User: I want to learn what makes a small protein bind well to a DUF4287 domain-containing protein from Bacteroidota, so I have a target and a 77-residue starting binder to work from.
Target sequence: MNKINLTAYYATIKKKTGKTPGDFKTLAITKGYFENGILKPTIKAAEVIAWLKADFGLGHGHSLAIYHSLKEDVGQA
Starting binder sequence: HNMTRREKRRKFRRIRRRLERLIRRIRNEPLSPEERERILQEMAGDFDELFELKDIREEVGELINEVLRAAAALDDQ
How does the starting design sit on the target?

Reply: It uses its second and third helices. On helix 2, binder E37 forms a salt bridge with target K53, L40 packs against target I49 and H60, and A44 lies against target A45. Further along, F47 sits among target L64, Y67 and H68, D48 hydrogen-bonds to target Y67, and F51 covers target H68 and K71. On helix 3, N65 meets target I4, L68 rests on target L6 and L64, A72 meets target Y9, L74 meets target H60, and D75 hydrogen-bonds to the backbone of target H60 and G61. All of this, like every effect discussed below, comes from a structure prediction model rather than a measurement, and real binding may differ.

User: The first step is R36F/L68Q. On helix 2, R36 only grazes target H60, while L68 on helix 3 packs against target L6 and L64. Is this pair favourable for binding the target?

Reply: No, it is predicted to be unfavourable, so the starting design stays the reference. The model settles on no clear placement for F36 or Q68. Putting a polar side chain where L68 meets greasy residues probably hurts, but the pair doesn't show which substitution is to blame.

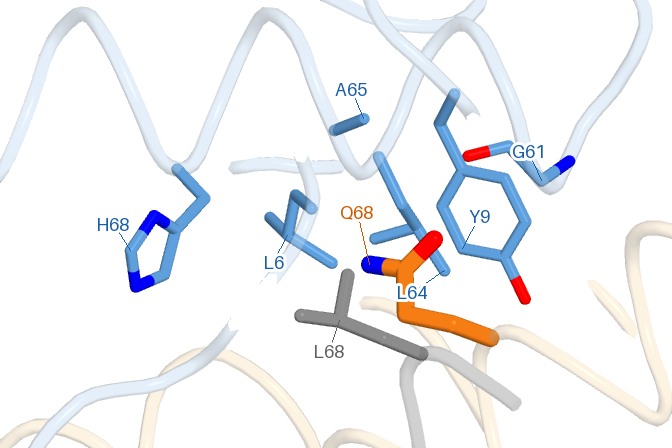
Close-up of L68Q, with the old side chain in gray, the new one in orange and target residues, including L6, L64 and A65, in blue. In every panel, a dashed line is a polar contact in that particular model; a bond that most other predictions lack is treated as absent in the text.

User: Next is F51Q, on helix 2, where F51 packs against target H68 and K71. Can I order it without worrying about losing binding?

Reply: No, binding is predicted to drop, and the reference is unchanged. Q51 has no reliably placed contact. A likely reason is that a polar amide replaces a large hydrophobic surface over H68 and K71.

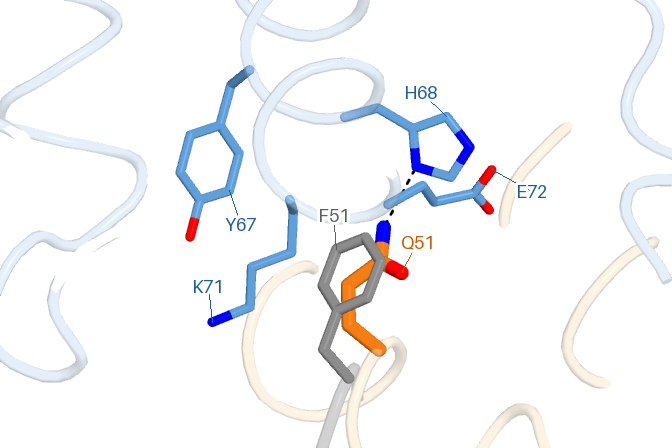
Close-up of F51Q beside target Y67, H68, K71 and E72.

User: Now F47L/A71M. F47 is surrounded by target L64, Y67 and H68, and A71 on helix 3 lightly touches target H60, G61 and L64. Does the pair leave the target bound more firmly than the reference does?

Reply: No, less firmly, according to the prediction, so neither substitution is carried forward. Neither new side chain is placed with confidence. L47 gives up an aromatic ring and M71 adds bulk; either could contribute, and this step can't separate them.

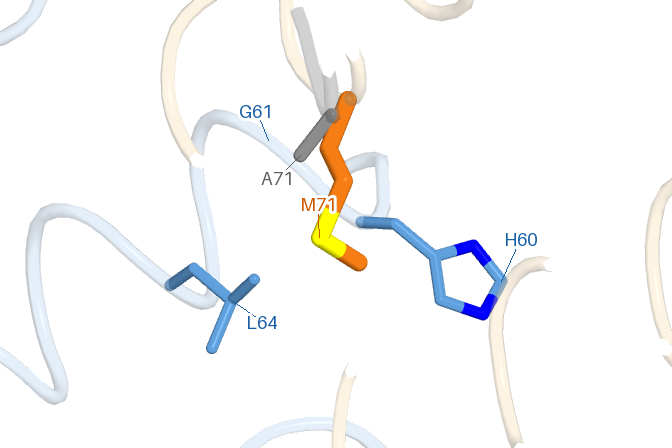
Close-up of A71M beside target H60, G61 and L64.

User: The next step is F51M/N65Q. F51 covers target H68 and K71, and N65 on helix 3 packs against target I4. Following both substitutions, how does the binder compare with the reference?

Reply: It is predicted to bind better, so the design with M51 and Q65 becomes the new reference. M51 still covers H68 and K71, and Q65 still meets I4. Elsewhere, binder D48 gains packing against target K44, while L74 loses its contact with H60. Methionine keeps position 51 hydrophobic, which probably suits this surface, but the gain belongs to the pair.

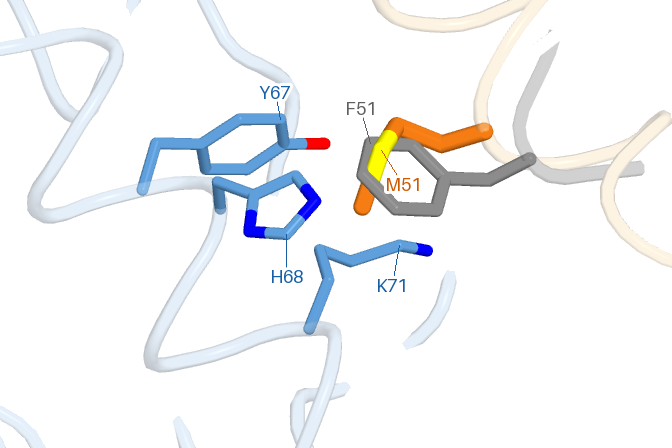
Close-up of F51M beside target Y67, H68 and K71.

User: On that reference, consider D48I/G61M. D48 packs against target K44 and A45 and hydrogen-bonds to target Y67 and the backbone of A45. Binder G61, on helix 3, just grazes target I4. Would you keep the variant or drop it?

Reply: Drop it; predicted binding suffers badly, and the reference stands. I48 still packs against A45 and Y67, but both hydrogen bonds and the K44 contact disappear. M61 finds no steady contact, and binder L68 loses target A65. Isoleucine's side chain can't hydrogen-bond, which probably matters here, though G61M may also contribute.

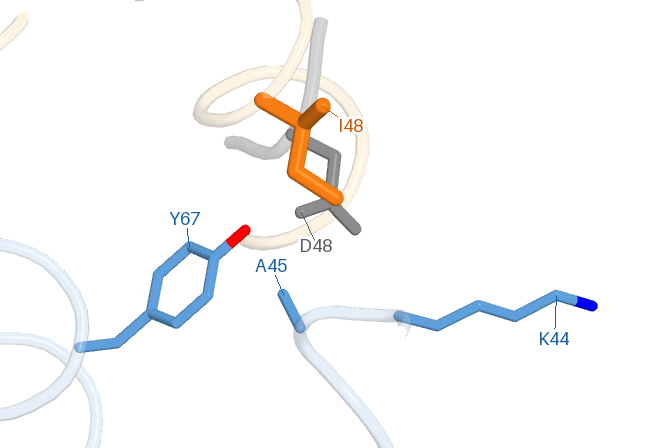
Close-up of D48I beside target K44, A45 and Y67.

User: Consider Q65S, on helix 3, where Q65 packs against target I4. Does it raise, lower or preserve binding?

Reply: It is predicted to preserve it, with no real difference, so Q65 stays in the reference. The shorter S65 only skims I4. That contact therefore seems to count for little.

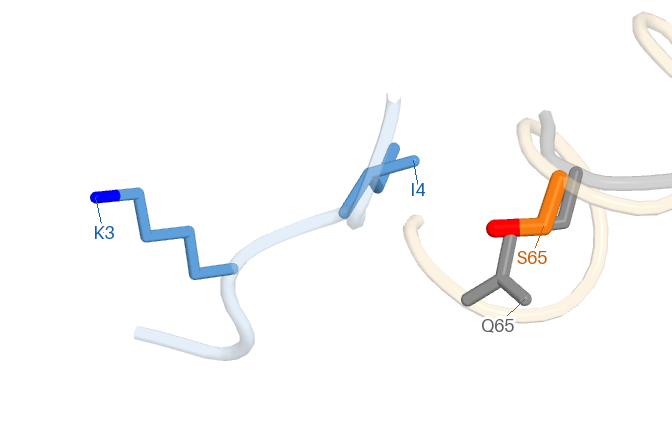
Close-up of Q65S beside target K3 and I4.

User: Back on helix 2, F47M replaces the side chain that packs against target L64, Y67 and H68. Is this a favourable substitution?

Reply: No, the prediction is unfavourable, and F47 stays. M47 keeps L64 and H68 but loses Y67. Binder E37 gains a salt bridge with target K53, while D48 loses its packing against K44 and A45, and A71 loses H60. Methionine is hydrophobic but not aromatic, so the missing ring is a plausible cause.

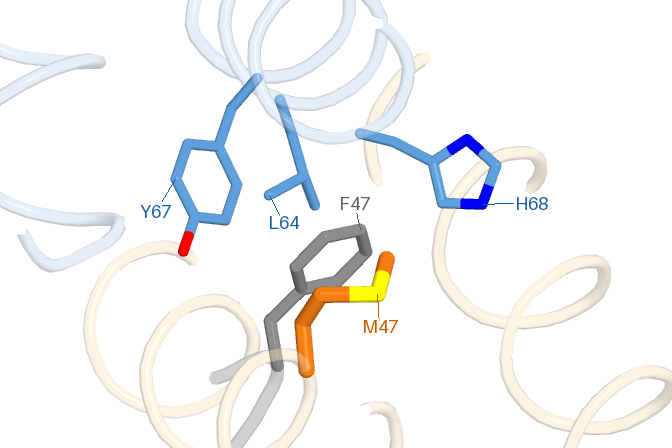
Close-up of F47M beside target L64, Y67 and H68.

User: Next comes D48S. In the reference, D48 packs against target K44 and A45 and hydrogen-bonds to Y67 and the backbone of A45. Can I order this one without risking binding?

Reply: No, binding is predicted to fall sharply, so the reference keeps D48. S48 retains the hydrogen bond to Y67 but loses the one to A45's backbone and the packing against K44 and A45. Binder L68 also loses target A65. Serine is smaller and uncharged, so it probably can't replace aspartate next to a lysine.

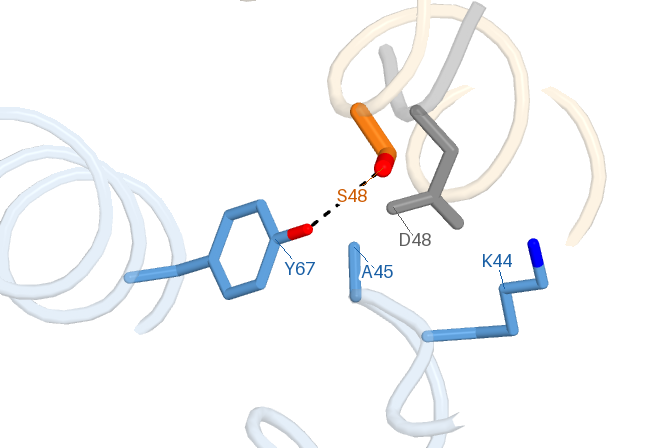
Close-up of D48S beside target K44, A45 and Y67.

User: Now Q41E/L68N. Q41, on helix 2, lightly touches target A46, and L68, on helix 3, packs against target L6, Y9, L64 and A65. Does the pair hold the target more firmly than the reference?

Reply: No, much less firmly by prediction, and the reference is unchanged. Neither E41 nor N68 has a dependable placement. Asparagine is polar where leucine meets a largely hydrophobic patch, a likely problem that would also fit the earlier L68Q pair. Both steps changed a second residue, however, so the evidence on position 68 is suggestive rather than clean.

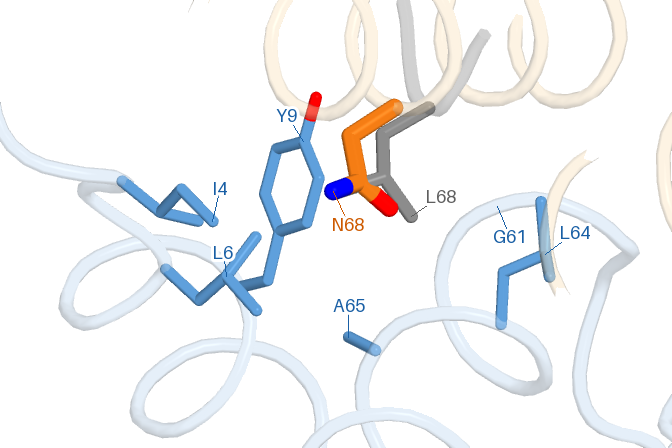
Close-up of L68N beside target residues including L6, Y9, L64 and A65.

User: The next step is A72V, on helix 3, where A72 only lightly touches target Y9 and G61. How does the binder compare with the reference after this substitution?

Reply: It is predicted to bind far better, and the design with V72 becomes the new reference. V72 packs against Y9 and G61 and also reaches H62. Valine is larger than alanine and still hydrophobic, so it probably covers more of this surface. As a single substitution, it accounts for the whole predicted gain.

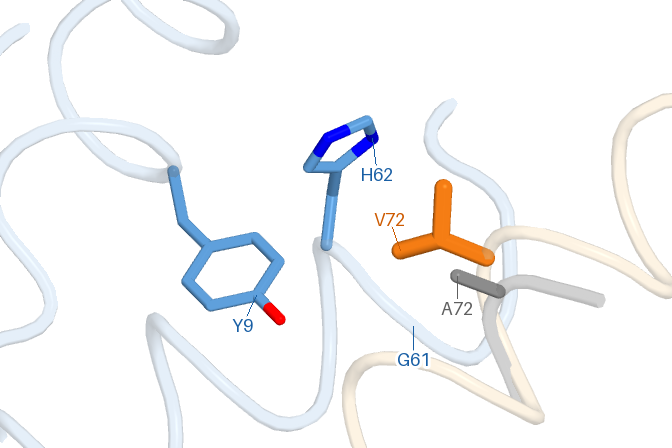
Close-up of A72V beside target Y9, G61 and H62.

User: With V72 in place, E37D is next. E37 on helix 2 has only slight contact with target K53 and H60. Keep it or drop it?

Reply: Either way; predicted binding is about the same, and the reference keeps E37. D37 has no steady contact with the target. The charge is unchanged but the side chain is shorter, and so little contact was at stake that its loss probably matters little.

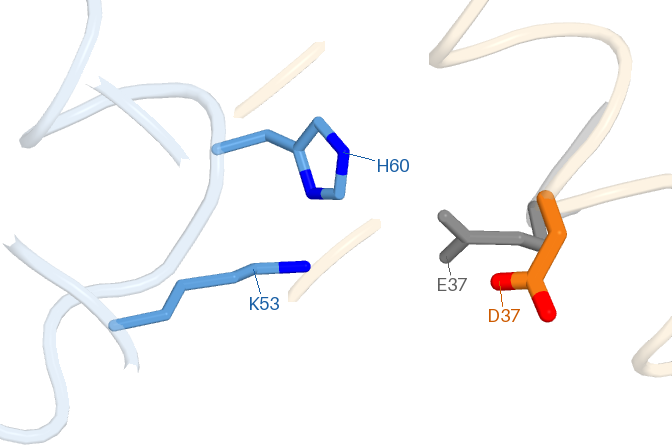
Close-up of E37D beside target K53 and H60.

User: Consider F47Y, where F47 packs against target L64, Y67 and H68. Does it raise, lower or preserve binding?

Reply: It is predicted to lower it greatly, so F47 stays. Y47 keeps all three neighbours and adds a hydrogen bond to H68. Binder L40 gains a backbone hydrogen bond to target H60, while K54 loses its hydrogen bond to H68. These contacts don't explain so large a drop. Tyrosine's added polar hydroxyl may be unwelcome here, but that is only a guess.

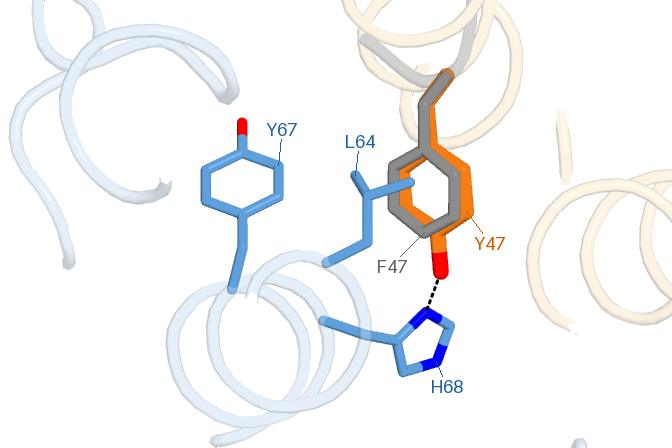
Close-up of F47Y beside target L64, Y67 and H68.

User: Next is I26L/G61P. I26, on helix 1, has no steady target contact, and binder G61 only grazes target I4. Is the pair favourable?

Reply: Neutral; the prediction is neither favourable nor harmful, and the reference stays as it was. L26 still makes no steady contact, and P61 lightly touches target N2 and K3 instead. Binder D75 gains hydrogen bonds to H62 and its backbone but loses its packing against H60. Both substitutions sit where there was little contact to lose, which probably explains the small effect.

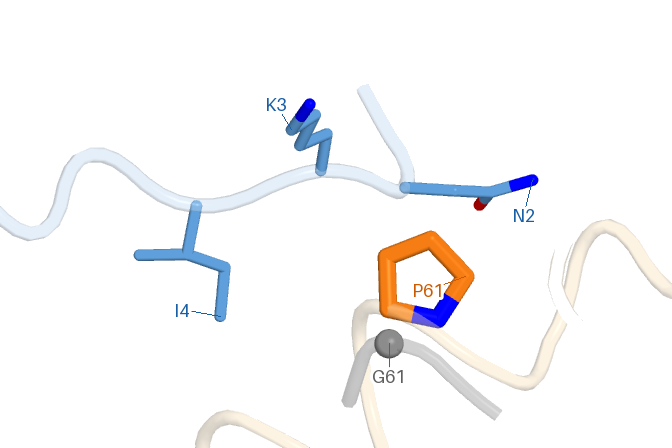
Close-up of G61P beside target N2, K3 and I4.

User: Now E37D/K54R. E37 has slight contact with target K53 and H60, while K54, also on helix 2, hydrogen-bonds to target H68 and both packs against and forms a salt bridge with E72. Can I order it without worrying about losing binding?

Reply: Yes, binding is predicted to hold steady, though it doesn't improve, so the reference is unchanged. D37 makes no steady contact. R54 keeps the salt bridge with E72 but not the hydrogen bond to H68, and binder V72 loses target H62. Arginine preserves the positive charge facing E72, which is probably what counts most at position 54.

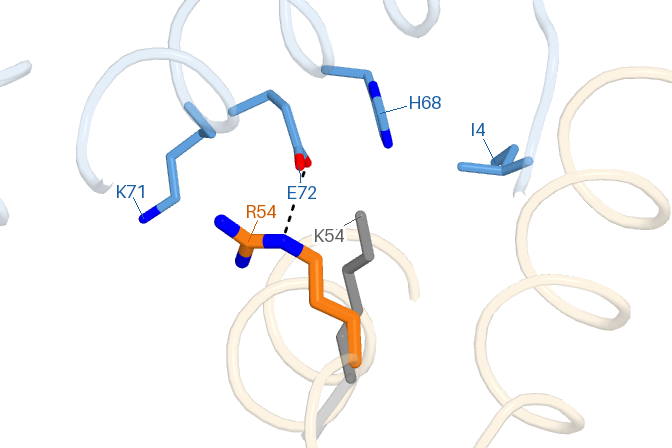
Close-up of K54R beside target I4, H68, K71 and E72.

User: The next step is E49I/E66K, on helices 2 and 3. Neither glutamate has a steady target contact. Does the pair bind the target more firmly than the reference?

Reply: No, just about as firmly, by prediction, and neither substitution is carried forward. I49 and K66 also make no steady contact. Even marked changes in charge and polarity probably matter little this far from the target.

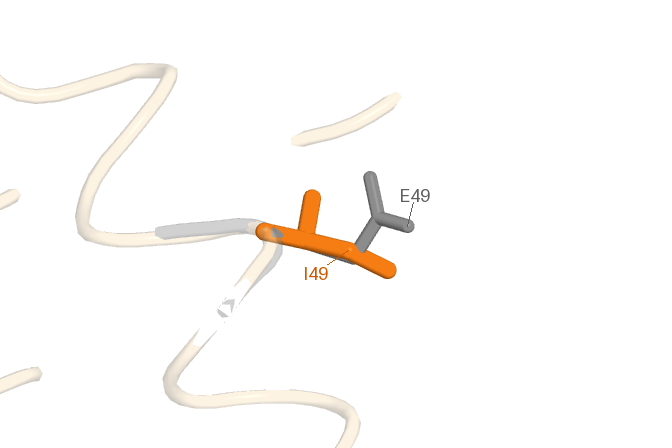
Close-up of E49I, with no target residue near enough to be drawn.

User: Consider Q41G, on helix 2, where Q41 has no steady target contact in the current reference. How does the binder compare after this substitution?

Reply: It is predicted to bind comparably, and the reference keeps Q41. G41 makes no steady contact either, so there was probably little side-chain interaction to lose. This doesn't clear Q41E from the earlier pair, because glycine doesn't test the effect of a negative charge.

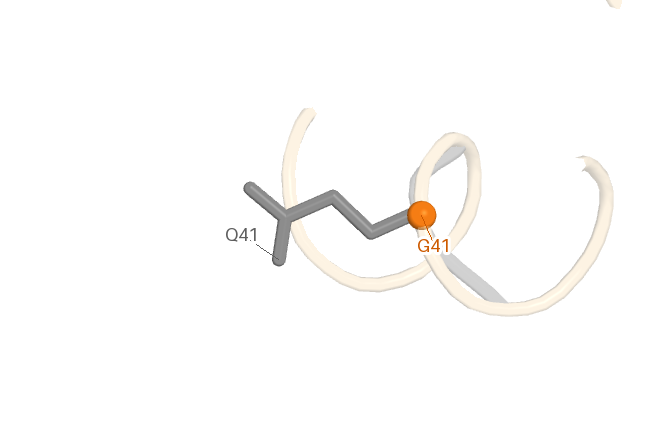
Close-up of Q41G, with no target residue near enough to be drawn.

User: Which design is the overall best, and how does it compare with the start?

Reply: It is the reference carrying F51M, N65Q and A72V, and it is predicted to bind far better than the starting design.
Final binder sequence: HNMTRREKRRKFRRIRRRLERLIRRIRNEPLSPEERERILQEMAGDFDELMELKDIREEVGELIQEVLRAAVALDDQ

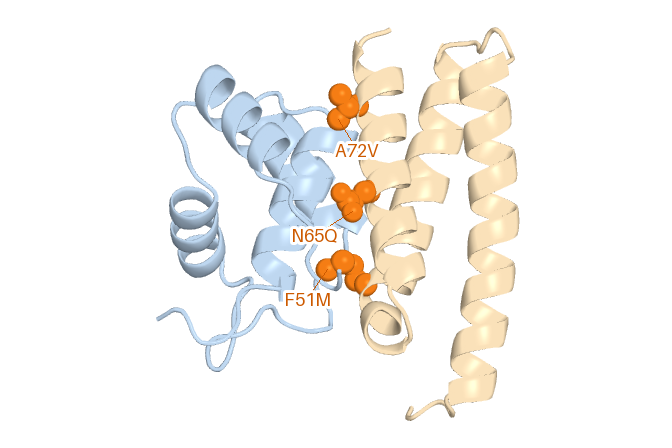
The whole final complex, with the target in pale blue, the binder in pale orange and the side chains that differ from the start shown as orange spheres.

User: What does this target want from a binder?

Reply: The predictions favour two neighbouring helices that combine a hydrophobic core with a few well-placed charges. On helix 2, position 47 wants phenylalanine against target L64, Y67 and H68: methionine and tyrosine each lose predicted binding on their own, and leucine does so in a pair. Position 48 wants aspartate beside target K44, A45 and Y67; serine alone is very costly, and isoleucine fares as badly in a pair. Position 51 wants a hydrophobic side chain over H68 and K71. Glutamine is predicted to hurt, while methionine is part of a better pair.

On helix 3, position 72 wants valine rather than alanine against target Y9, G61 and H62, the clearest single gain. Position 68 appears to need leucine near L6, Y9 and L64, since both polar replacements do poorly, though always alongside another change. Position 54 should probably stay positive to face E72. D75's hydrogen bonds to the backbone of H60 and G61 also look worth keeping, though no step replaces that residue.

Avoid polar side chains in the hydrophobic patches, and don't assume that an extra hydrogen bond helps, as F47Y shows. Positions 37 and 65 tolerate the modest changes tried, and 49 and 66 tolerate theirs as a pair, so the predictions offer little reason to look for gains there.